Designing a nanobody against a Eubacteriales S24/S26 peptidase-domain protein

The target is a peptidase S24/S26A/S26B/S26C domain-containing protein from Eubacteriales, and the sequence used may be just one domain of it.

Target sequence: MCEVKKIKAAEMFPAVKEILGDGGRVWITVTGMSMYPFLREDEDCVELSPARIDTIKRGDIVLIQRVTGEYILHRVLRKEKDCFYIIGDAQRRIEGPLRAGQLIAAVTAVKRSNCRFACRNKLWKLLVAVWMNIIPLRRVIIKGLRFAARIRRAVVKPA

The site combines a helix near the target's N-terminus with neighbouring strands and loops. The binder is a nanobody with three variable loops, CDR1, CDR2 and CDR3.

Starting design: QVQLVESGGGLVQTGGSLRLSCAASGRDIDEYLMGWFRQAPGKEREFVSSIYWSSVRTFYANSVKGRFTISRDNAKNTVYLQMNSLKAEDTAVYYCAAIQLSLDYGPFTARVKYWGQGTQVTVSS

Structure prediction before any mutation:
């Protein structure tokens, strides 16, 4: 019955970083709520692709490694000469400056409900652009989205 | 959704070689890390080797390093495990696995989402 175990990747395969360093791409499932509503925990998968600081842009979702070792999947807010800043979609706190060495990957595709789409999709980019320009309103919008989800679940009753 | 079918198991003498195959079918199989696990009688299932569809990078349990080689053929959606210099302790049921990666609170973690039926490998002395 315990055929499925959560295992740290470092014990079995040392490296999403190595795959990306060789020019490969890798899919991961989304965990955590910091990229809500654009990425949803346990529902979405994302494709990670190699990335460099000179090719990432405002609105891109990137994977970075903090100096303390944590991997964080957040959206690029802005770039400066030798650094960049990120923010989670469900957050208002900016993280940075981050250096080129902390940039691990960019998200190039998302899968939701068995449908894949590229992050260059125009509707996706439009929604991202709006979201990035309304940071002060995020709390209200997220509360509204979560309230609507609660109502929808209350309407759907188990038999 | 994803089906995994192993083949190539059997009886082999100590020091011999055997090649296992795992044919994958279904939707979006390129999203999974592919791997081999094995389970000896009375023991827990243990990791053997893994490979990703977009990379030549491979990973091995310490007990099989230098003896086993994992490989893939993306055109056939097939993963192979070449087992050389087989020992009695390699006797087990070998399972192909499709593994999901996730970013769990910082470190990457892994969970097997699909298992194959298993193929028996028996190494006799």
């Amino acid at each position: 019955m315990c055929e499925v175990k959560k295992i740290k990747a470092a014990e079995m395969f040392p490296a999403v970083k190595e795959i990306l360093g060789d020019g490969g791409r890798v899919w991961i499932t989304v965990t955590g709520m910091s990229m809500y509503p654009f990425l949803r925990e346990d529902e979405d998968c994302v494709e990670l692709s190699p990335a460099r600081i000179d090719t990432i842009k405002r609105g891109d979702i990137v994977l970075i490694q903090r100096v303390t070792g944590e991997y964080i999947l957040h959206r690029v807010l802005r770039k400066e000469k030798d650094c960049f800043y990120i923010i989670g979609d469900a957050q208002r706190r900016i993280e940075g400056p981050l250096r080129a060495g902390q940039l691990i990957a960019a998200v190039t595709a998302v899968k939701r409900s068995n449908c894949r789409f590229a992050c260059r999709n125009k509707l996706w980019k439009l929604l991202v652009a709006v979201w990035m320009n309304i940071i002060p309103l995020r709390r209200v919008i997220i509360k509204g989205l979560r309230f609507a989800a609660r109502i929808r679940r209350a309407v759907v009753k188990p038999a | 959704q994803v089906q995994l079918v192993e083949s190539g198991g059997g009886l082999v003498q100590t020091g011999g070689s055997l090649r296992l195959s795992c044919a994958a079918s279904g939707r979006d199989i390129d999203e999974y890390l592919m791997g081999w696990f094995r389970q000896a009688p009375g023991k827990e299932r243990e990791f053997v080797s893994s490979i990703y569809w977009s990379s030549v990078r491979t990973f091995y349990a310490n007990s099989v390093k230098g003896r086993f080689t994992i490989s893939r053929d993306n055109a056939k959606n097939t993963v192979y495990l070449q087992m050389n210099s087989l020992k009695a302790e390699d006797t087990a049921v070998y399972y192909c696995a499709a593994i999901q990666l996730s970013l769990d609170y910082g470190p990457f973690t892994a969970r097997v989402k699909y298992w194959g039926q298993g193929t028996q490998v028996t190494v006799s002395s």

Residues are numbered sequentially along each chain, with no antibody numbering scheme. Every structure and outcome here is a prediction, and none rests on a binding measurement. Each candidate is compared with the baseline, the best design up to that point. Substitutions are always in the nanobody, and target residues are marked as such.

1. What does Ser102→Gln/Leu103→Gln/Thr109→Gln do in CDR3? The candidate ranks worse, so the starting design remains the baseline. Gln103 adds hydrogen bonds but gives up leucine's packing against target Tyr71. Gln102 leans on target Thr31, and Gln109 only grazes target Lys6, where threonine rested. The new polar contacts may not repay the lost packing.

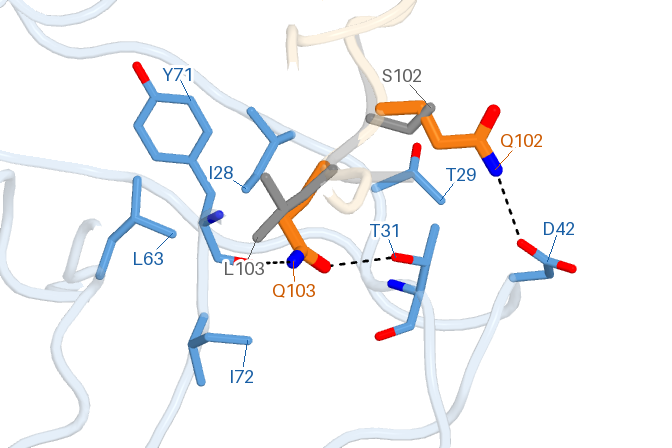
Leu103→Gln and Ser102→Gln near target Thr29, Thr31 and Tyr71, with old side chains gray, new ones orange and target residues blue. In every panel, a dashed line is a polar contact in that particular model; the description keeps to bonds found in a majority of the models.

2. How does Ser55→Gly/Phe59→Ile/Val112→Ile fare? It underperforms in silico and is dropped. In CDR2, Gly55 loses serine's contact with target Ile19. Phe59 lay along the target helix from Glu11 to Pro14, whereas Ile59 reaches only Met12. Ile112 in CDR3 gains a backbone hydrogen bond with target Glu3, apparently too little to offset the thinner cover of the helix.

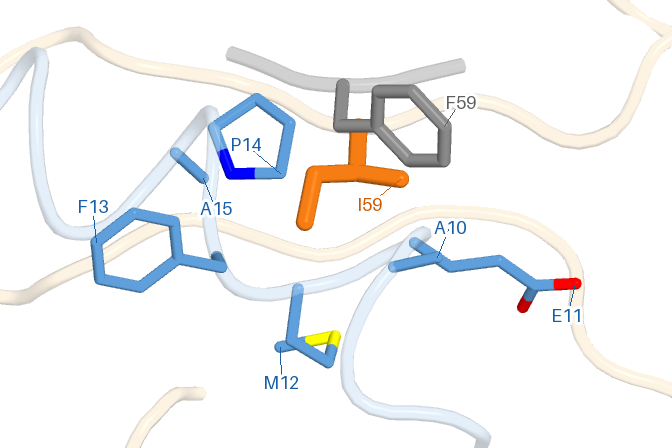
Phe59→Ile beside target Glu11, Met12, Phe13 and Pro14.

3. What follows from Ser55→Asn/Leu103→Ser/Tyr105→Ser? This candidate is expected to be a weaker binder and is set aside. Asn55 still meets target Ile19, and Ser105 loses only a faint touch on target Thr31. Ser103 keeps the backbone hydrogen bond to that threonine but leaves target Tyr71, again suggesting that a polar side chain suits this spot poorly.

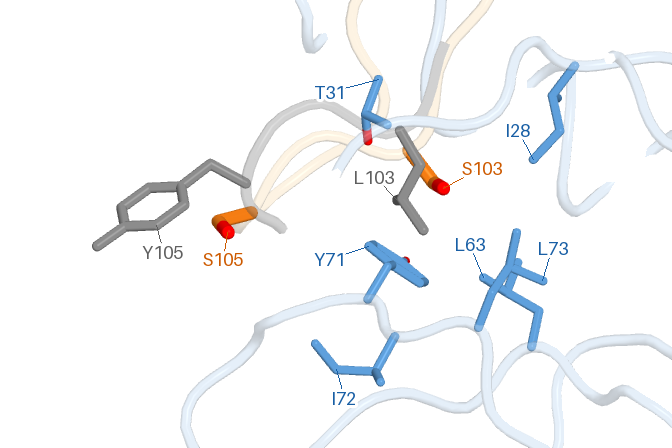
Leu103→Ser and Tyr105→Ser near target Thr31, Leu63 and Tyr71.

4. What about Leu103→Pro/Ala110→Met/Lys113→His, all in CDR3? The candidate outperforms in silico, and all three substitutions enter the baseline. Pro103 trades the hydrogen bond to target Thr31 for a nonpolar patch of target Ile28, Leu63 and Tyr71. Met110 contacts target Met12, where alanine met Phe13, and forms a backbone hydrogen bond with target Lys5. Lys113 had no lasting partner, but His113 touches target Cys2 and hydrogen-bonds to target Thr29. Any of these could contribute.

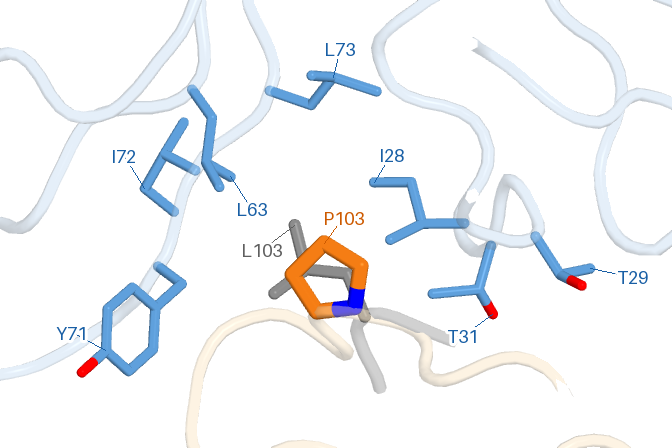
Leu103→Pro with target Ile28, Leu63 and Tyr71.

5. Does Ser55→Thr matter in CDR2? The ranking is essentially unchanged, and serine stays. Both side chains lie against target Ile19. In this baseline serine also hydrogen-bonds to target Glu18, a bond that threonine loses at no evident cost.

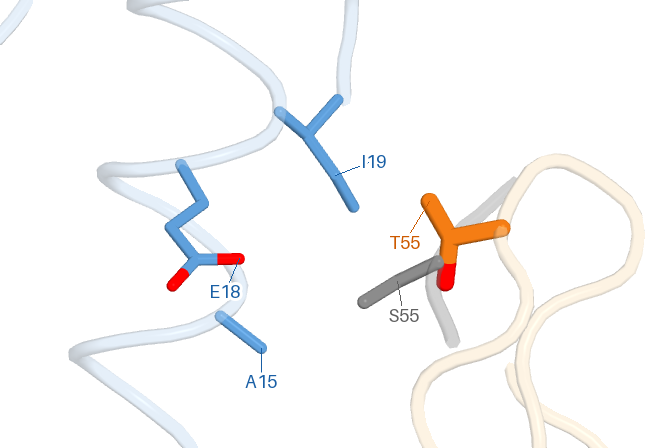
Ser55→Thr beside target Ala15, Glu18 and Ile19.

6. What is the effect of Tyr52→Phe in CDR2? It ranks better and is carried forward. Tyrosine sat among target Ala15, Val16, Ile19 and Val26, while phenylalanine keeps Ala15 and Ile19 and reaches Met12. The hydroxyl had no hydrogen bond to the target in this baseline, so removing it plausibly suits such nonpolar surroundings. This substitution stands alone and can take the credit.

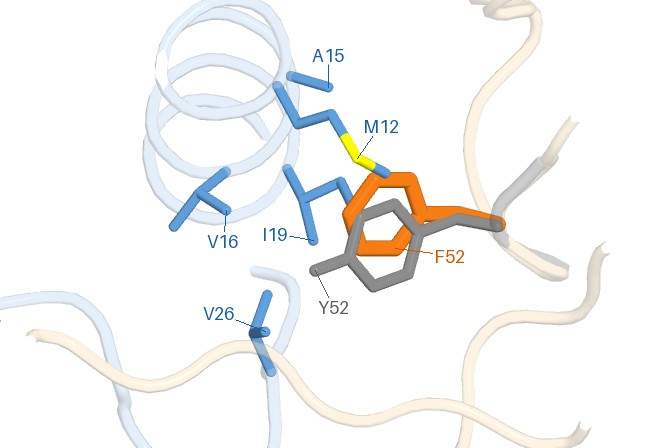
Tyr52→Phe among target Met12, Ala15, Val16, Ile19 and Val26.

7. How does Arg57→Lys/Asp104→Pro/Pro107→Ser compare? Predicted binding is weaker, and the baseline stands. Lys57 in CDR2 stays against target Ala15 and Glu18 but lacks arginine's salt bridge to the glutamate. In CDR3, Pro104 gives up aspartate's salt bridge with target Lys6, and Ser107 loses proline's contact with target Lys8. The missing charge pairs are a likely cause.

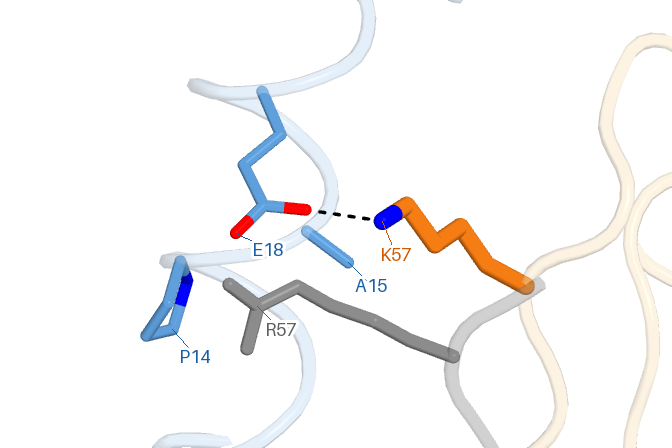
Arg57→Lys near target Pro14, Ala15 and Glu18.

8. What happens with Val56→Asp in CDR2? The candidate underperforms in silico, so valine is retained. Neither residue keeps contact with the target, leaving the result without a direct explanation. Nanobody Leu33 and Phe52 both lose target Met12 while other residues gain it, so the effect may be indirect.

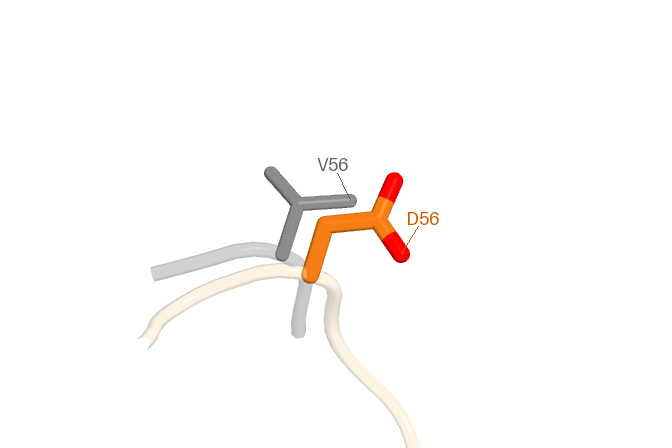
Val56→Asp, with no target residue close enough to be drawn.

9. How does CDR3 respond to Ser102→Ile/Thr109→Asp/Arg111→Tyr? The candidate ranks far worse and is discarded. Ile102 lacks serine's hydrogen bonds to target Thr29 and Thr31. Tyr111 still lies against target Val4 and Thr29, but cannot replace arginine's salt bridge with target Asp42. Asp109 settles against target Lys6 and Ile7, where threonine made only light contact. The polar losses probably outweigh that gain.

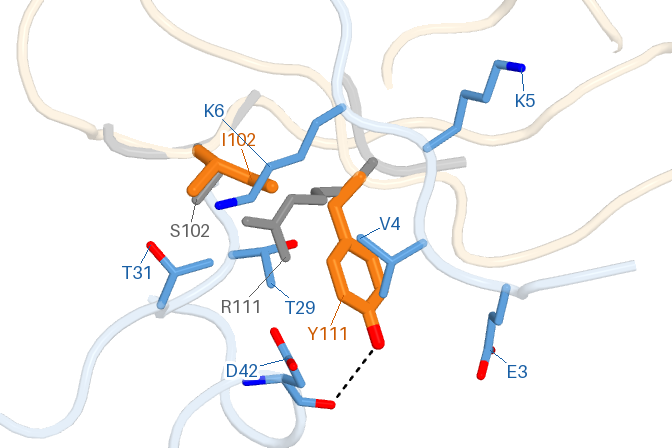
Arg111→Tyr and Ser102→Ile near target Val4, Thr29, Thr31 and Asp42.

10. What comes of Asp28→Arg/Ser55→Arg/Tyr105→Phe? It is expected to be a much weaker binder and is not kept. Asp28 in CDR1 formed salt bridges with target Lys111 and Arg116, whereas Arg28 brings positive charge close to the latter, where repulsion is likely. Arg55 exchanges contact with target Ile19 for a hydrogen bond to the backbone of target Asp22. Phe105 loses tyrosine's hydrogen bond to target Ser34 and shifts from target Ile72 to Glu70.

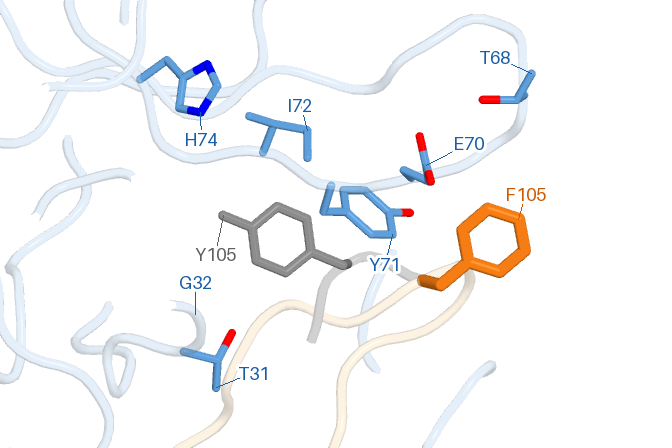
Tyr105→Phe near target Glu70, Tyr71 and Ile72.

11. Where does Phe52→Ile/Phe108→Leu/Thr109→Ser land? It ranks far below the baseline, which stays in place. Ile52 keeps target Ala15 and Ile19 but loses Met12. Leu108 in CDR3 keeps target Phe13 and Tyr71 but loses Val16 and Ala9, including a backbone hydrogen bond to the alanine. Ser109 is as marginal a contact as threonine was. The smaller side chains at 52 and 108 seem to underfill the nonpolar surface.

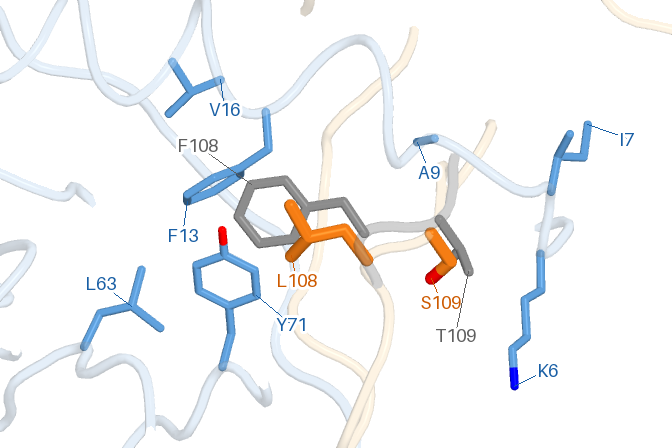
Phe108→Leu and Thr109→Ser near target Ala9, Phe13, Val16 and Tyr71.

12. What does Glu31→Trp/Arg57→Asn/His113→Lys produce? This candidate underperforms badly in silico and is rejected. Its placement on the target is too uncertain for new contacts to be read. In the baseline, Glu31 of CDR1 lies against target Trp27 and forms salt bridges with target Lys111 and Arg116. Arg57 pairs with target Glu18, and His113 hydrogen-bonds to target Thr29. Disturbing all three loops at once may remove too many anchors.

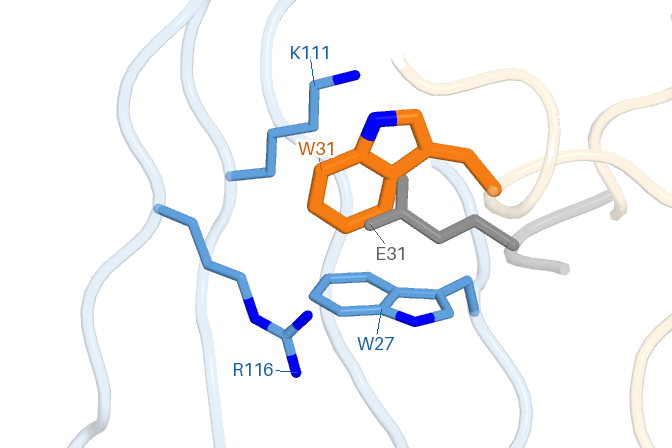
Glu31→Trp with target Trp27, Lys111 and Arg116.

13. What is the result of Arg57→Ser/Phe108→Tyr/Arg111→Gln? Much weaker binding is predicted, so the baseline holds. Ser57 only brushes target Glu18, and Gln111 offers target Asp42 a hydrogen bond in place of a salt bridge. Tyr108 keeps target Ala9 and Phe13 but loses Val16, Tyr71 and the backbone bond to Ala9. Both the lost charges and a hydroxyl in a nonpolar region could be responsible.

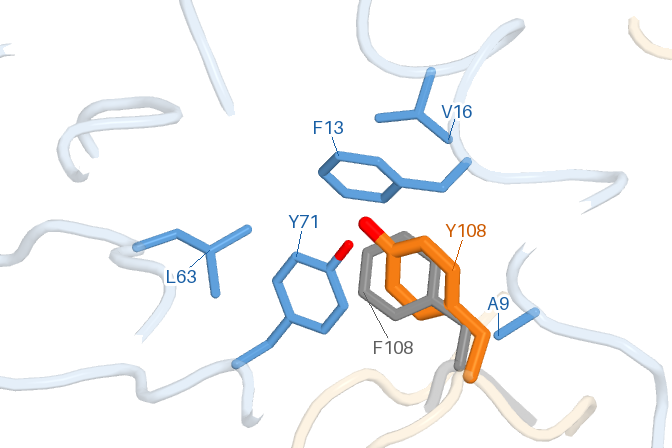
Phe108→Tyr near target Ala9, Phe13, Val16 and Tyr71.

14. And Ser102→Ala/Pro107→Thr/Phe108→Trp in CDR3? The candidate ranks better and becomes the baseline. Trp108 keeps target Ala9, Phe13 and Tyr71 and extends to Ile28 and Leu63, though it gives up Val16 and the backbone bond to Ala9. Ala102 stays against target Thr29 without serine's hydrogen bonds, so these are evidently dispensable here. Thr107 leaves target Lys8 and makes only glancing contacts. The larger ring bridging helix and strands is a plausible source of the gain, but no candidate isolates it.

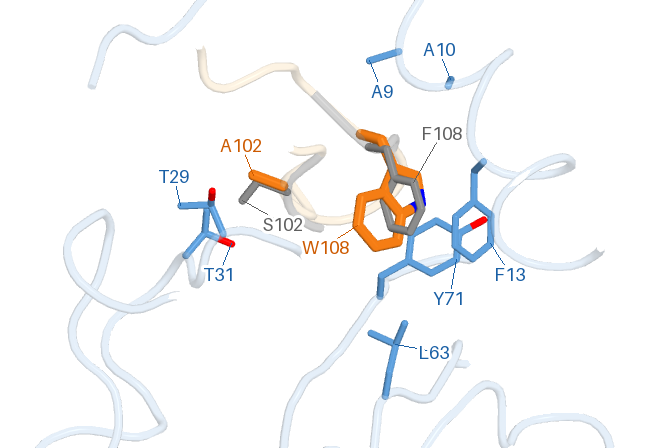
Phe108→Trp and Ser102→Ala near target Ala9, Phe13, Thr29, Leu63 and Tyr71.

15. Does Ser54→Gly change anything in CDR2? It ranks about level with the baseline, which keeps serine. That side chain only skims target Ile19, and glycine makes no persistent contact, so there seems to be little to lose.

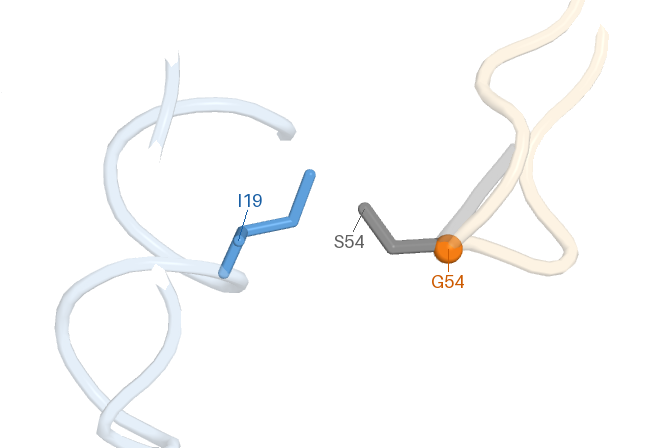
Ser54→Gly beside target Ile19.

16. What does Leu101→Gly do in CDR3? The candidate is expected to be a weaker binder, and leucine stays. The backbone hydrogen bond with target Thr29 survives, but the side-chain contact with target Met12 goes. Nanobody Phe47 and Phe59 also lose that methionine, suggesting that leucine helps hold a nonpolar cluster together. Glycine may loosen the loop as well.

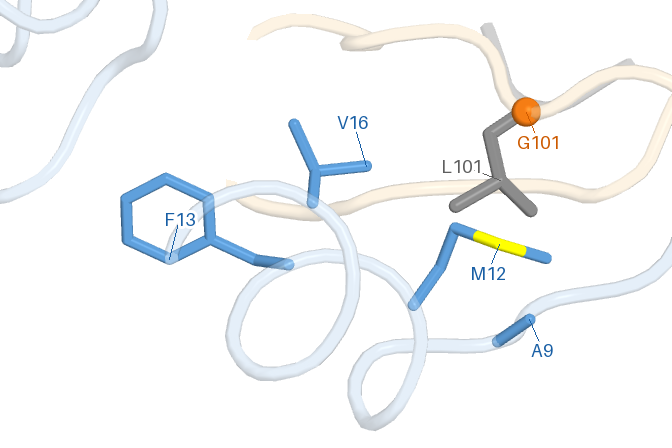
Leu101→Gly near target Ala9, Met12, Phe13 and Val16.

17. How does Phe59→Leu/Ala102→Tyr/Arg111→Gln perform? It ranks far worse and is not adopted. Leu59 keeps target Glu11 and Met12 but loses Ala15. Tyr102 adds contacts with target Lys6 and Thr31, including a hydrogen bond to the lysine. Gln111 hydrogen-bonds to target Thr29 but forfeits the salt bridge with target Asp42. That loss recurs in every replacement of Arg111, making it a reasonable suspect.

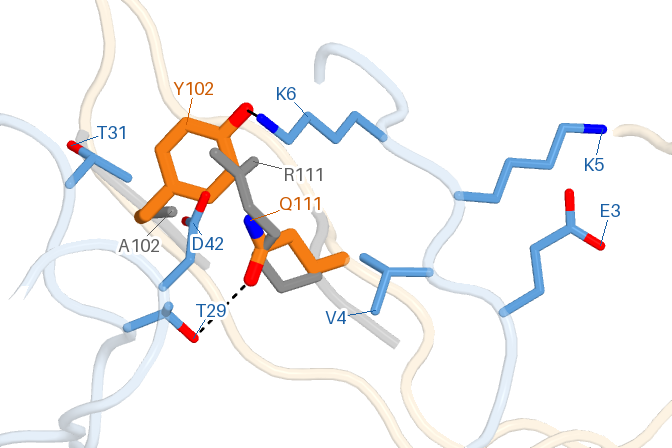
Arg111→Gln and Ala102→Tyr near target Lys6, Thr29, Thr31 and Asp42.

18. What about Asp28→Gln in CDR1? The candidate performs about the same in silico, and aspartate stays. Salt bridges with target Lys111 and Arg116 give way to a hydrogen bond and packing with the lysine, which nanobody Tyr32 now also hydrogen-bonds. Negative charge at position 28 therefore appears optional, perhaps because Glu31 is still there.

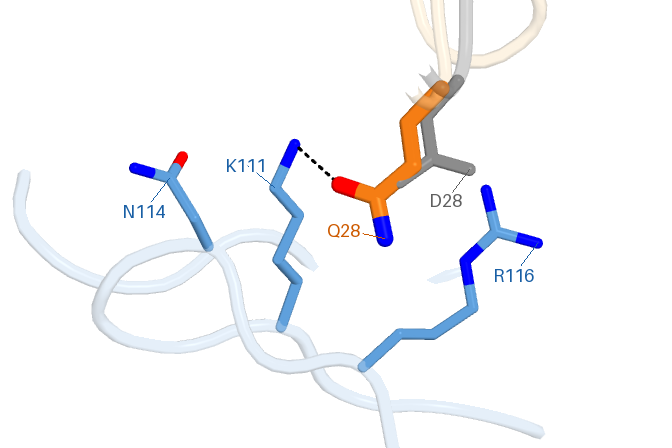
Asp28→Gln near target Lys111, Asn114 and Arg116.

The best design overall is candidate 14, which carries Tyr52→Phe/Ser102→Ala/Leu103→Pro/Pro107→Thr/Phe108→Trp/Ala110→Met/Lys113→His. It ranks far better than the starting design, and its interface is predicted with confidence.

Final design: QVQLVESGGGLVQTGGSLRLSCAASGRDIDEYLMGWFRQAPGKEREFVSSIFWSSVRTFYANSVKGRFTISRDNAKNTVYLQMNSLKAEDTAVYYCAAIQLAPDYGTWTMRVHYWGQGTQVTVSS

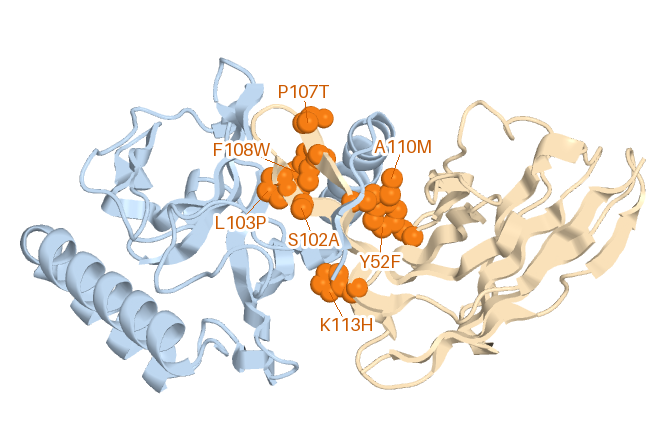
The whole final complex, with the target pale blue, the binder pale orange and side chains that differ from the start as orange spheres.

The predictions favor broad nonpolar cover of the target helix. On the nanobody, that means phenylalanine at 52 and 59, leucine at 101 and methionine at 110, gathered around target Met12, Ala15 and Ile19. Tryptophan at 108 spans target Phe13, Ile28, Leu63 and Tyr71. Beside target Thr29 and Thr31, the favored CDR3 has a small residue at 102 and proline at 103, with hydrogen bonds from Gln100, His113 and the loop's backbone.

They also favor complementary charges around this core: nanobody Arg57 for target Glu18, Arg111 for target Asp42, and Glu31 for target Lys111 and Arg116. Position 28 accepts aspartate or glutamine, 54 serine or glycine, and 55 serine or threonine.

The predictions disfavor aspartate at 56 and glycine at 101, each tested alone. Evidence from combined substitutions is less certain, but it argues against positive charge at 28, polar side chains at 103, bulk at 102, smaller residues at 52, 59 or 108, and replacing either of the arginines at 57 and 111.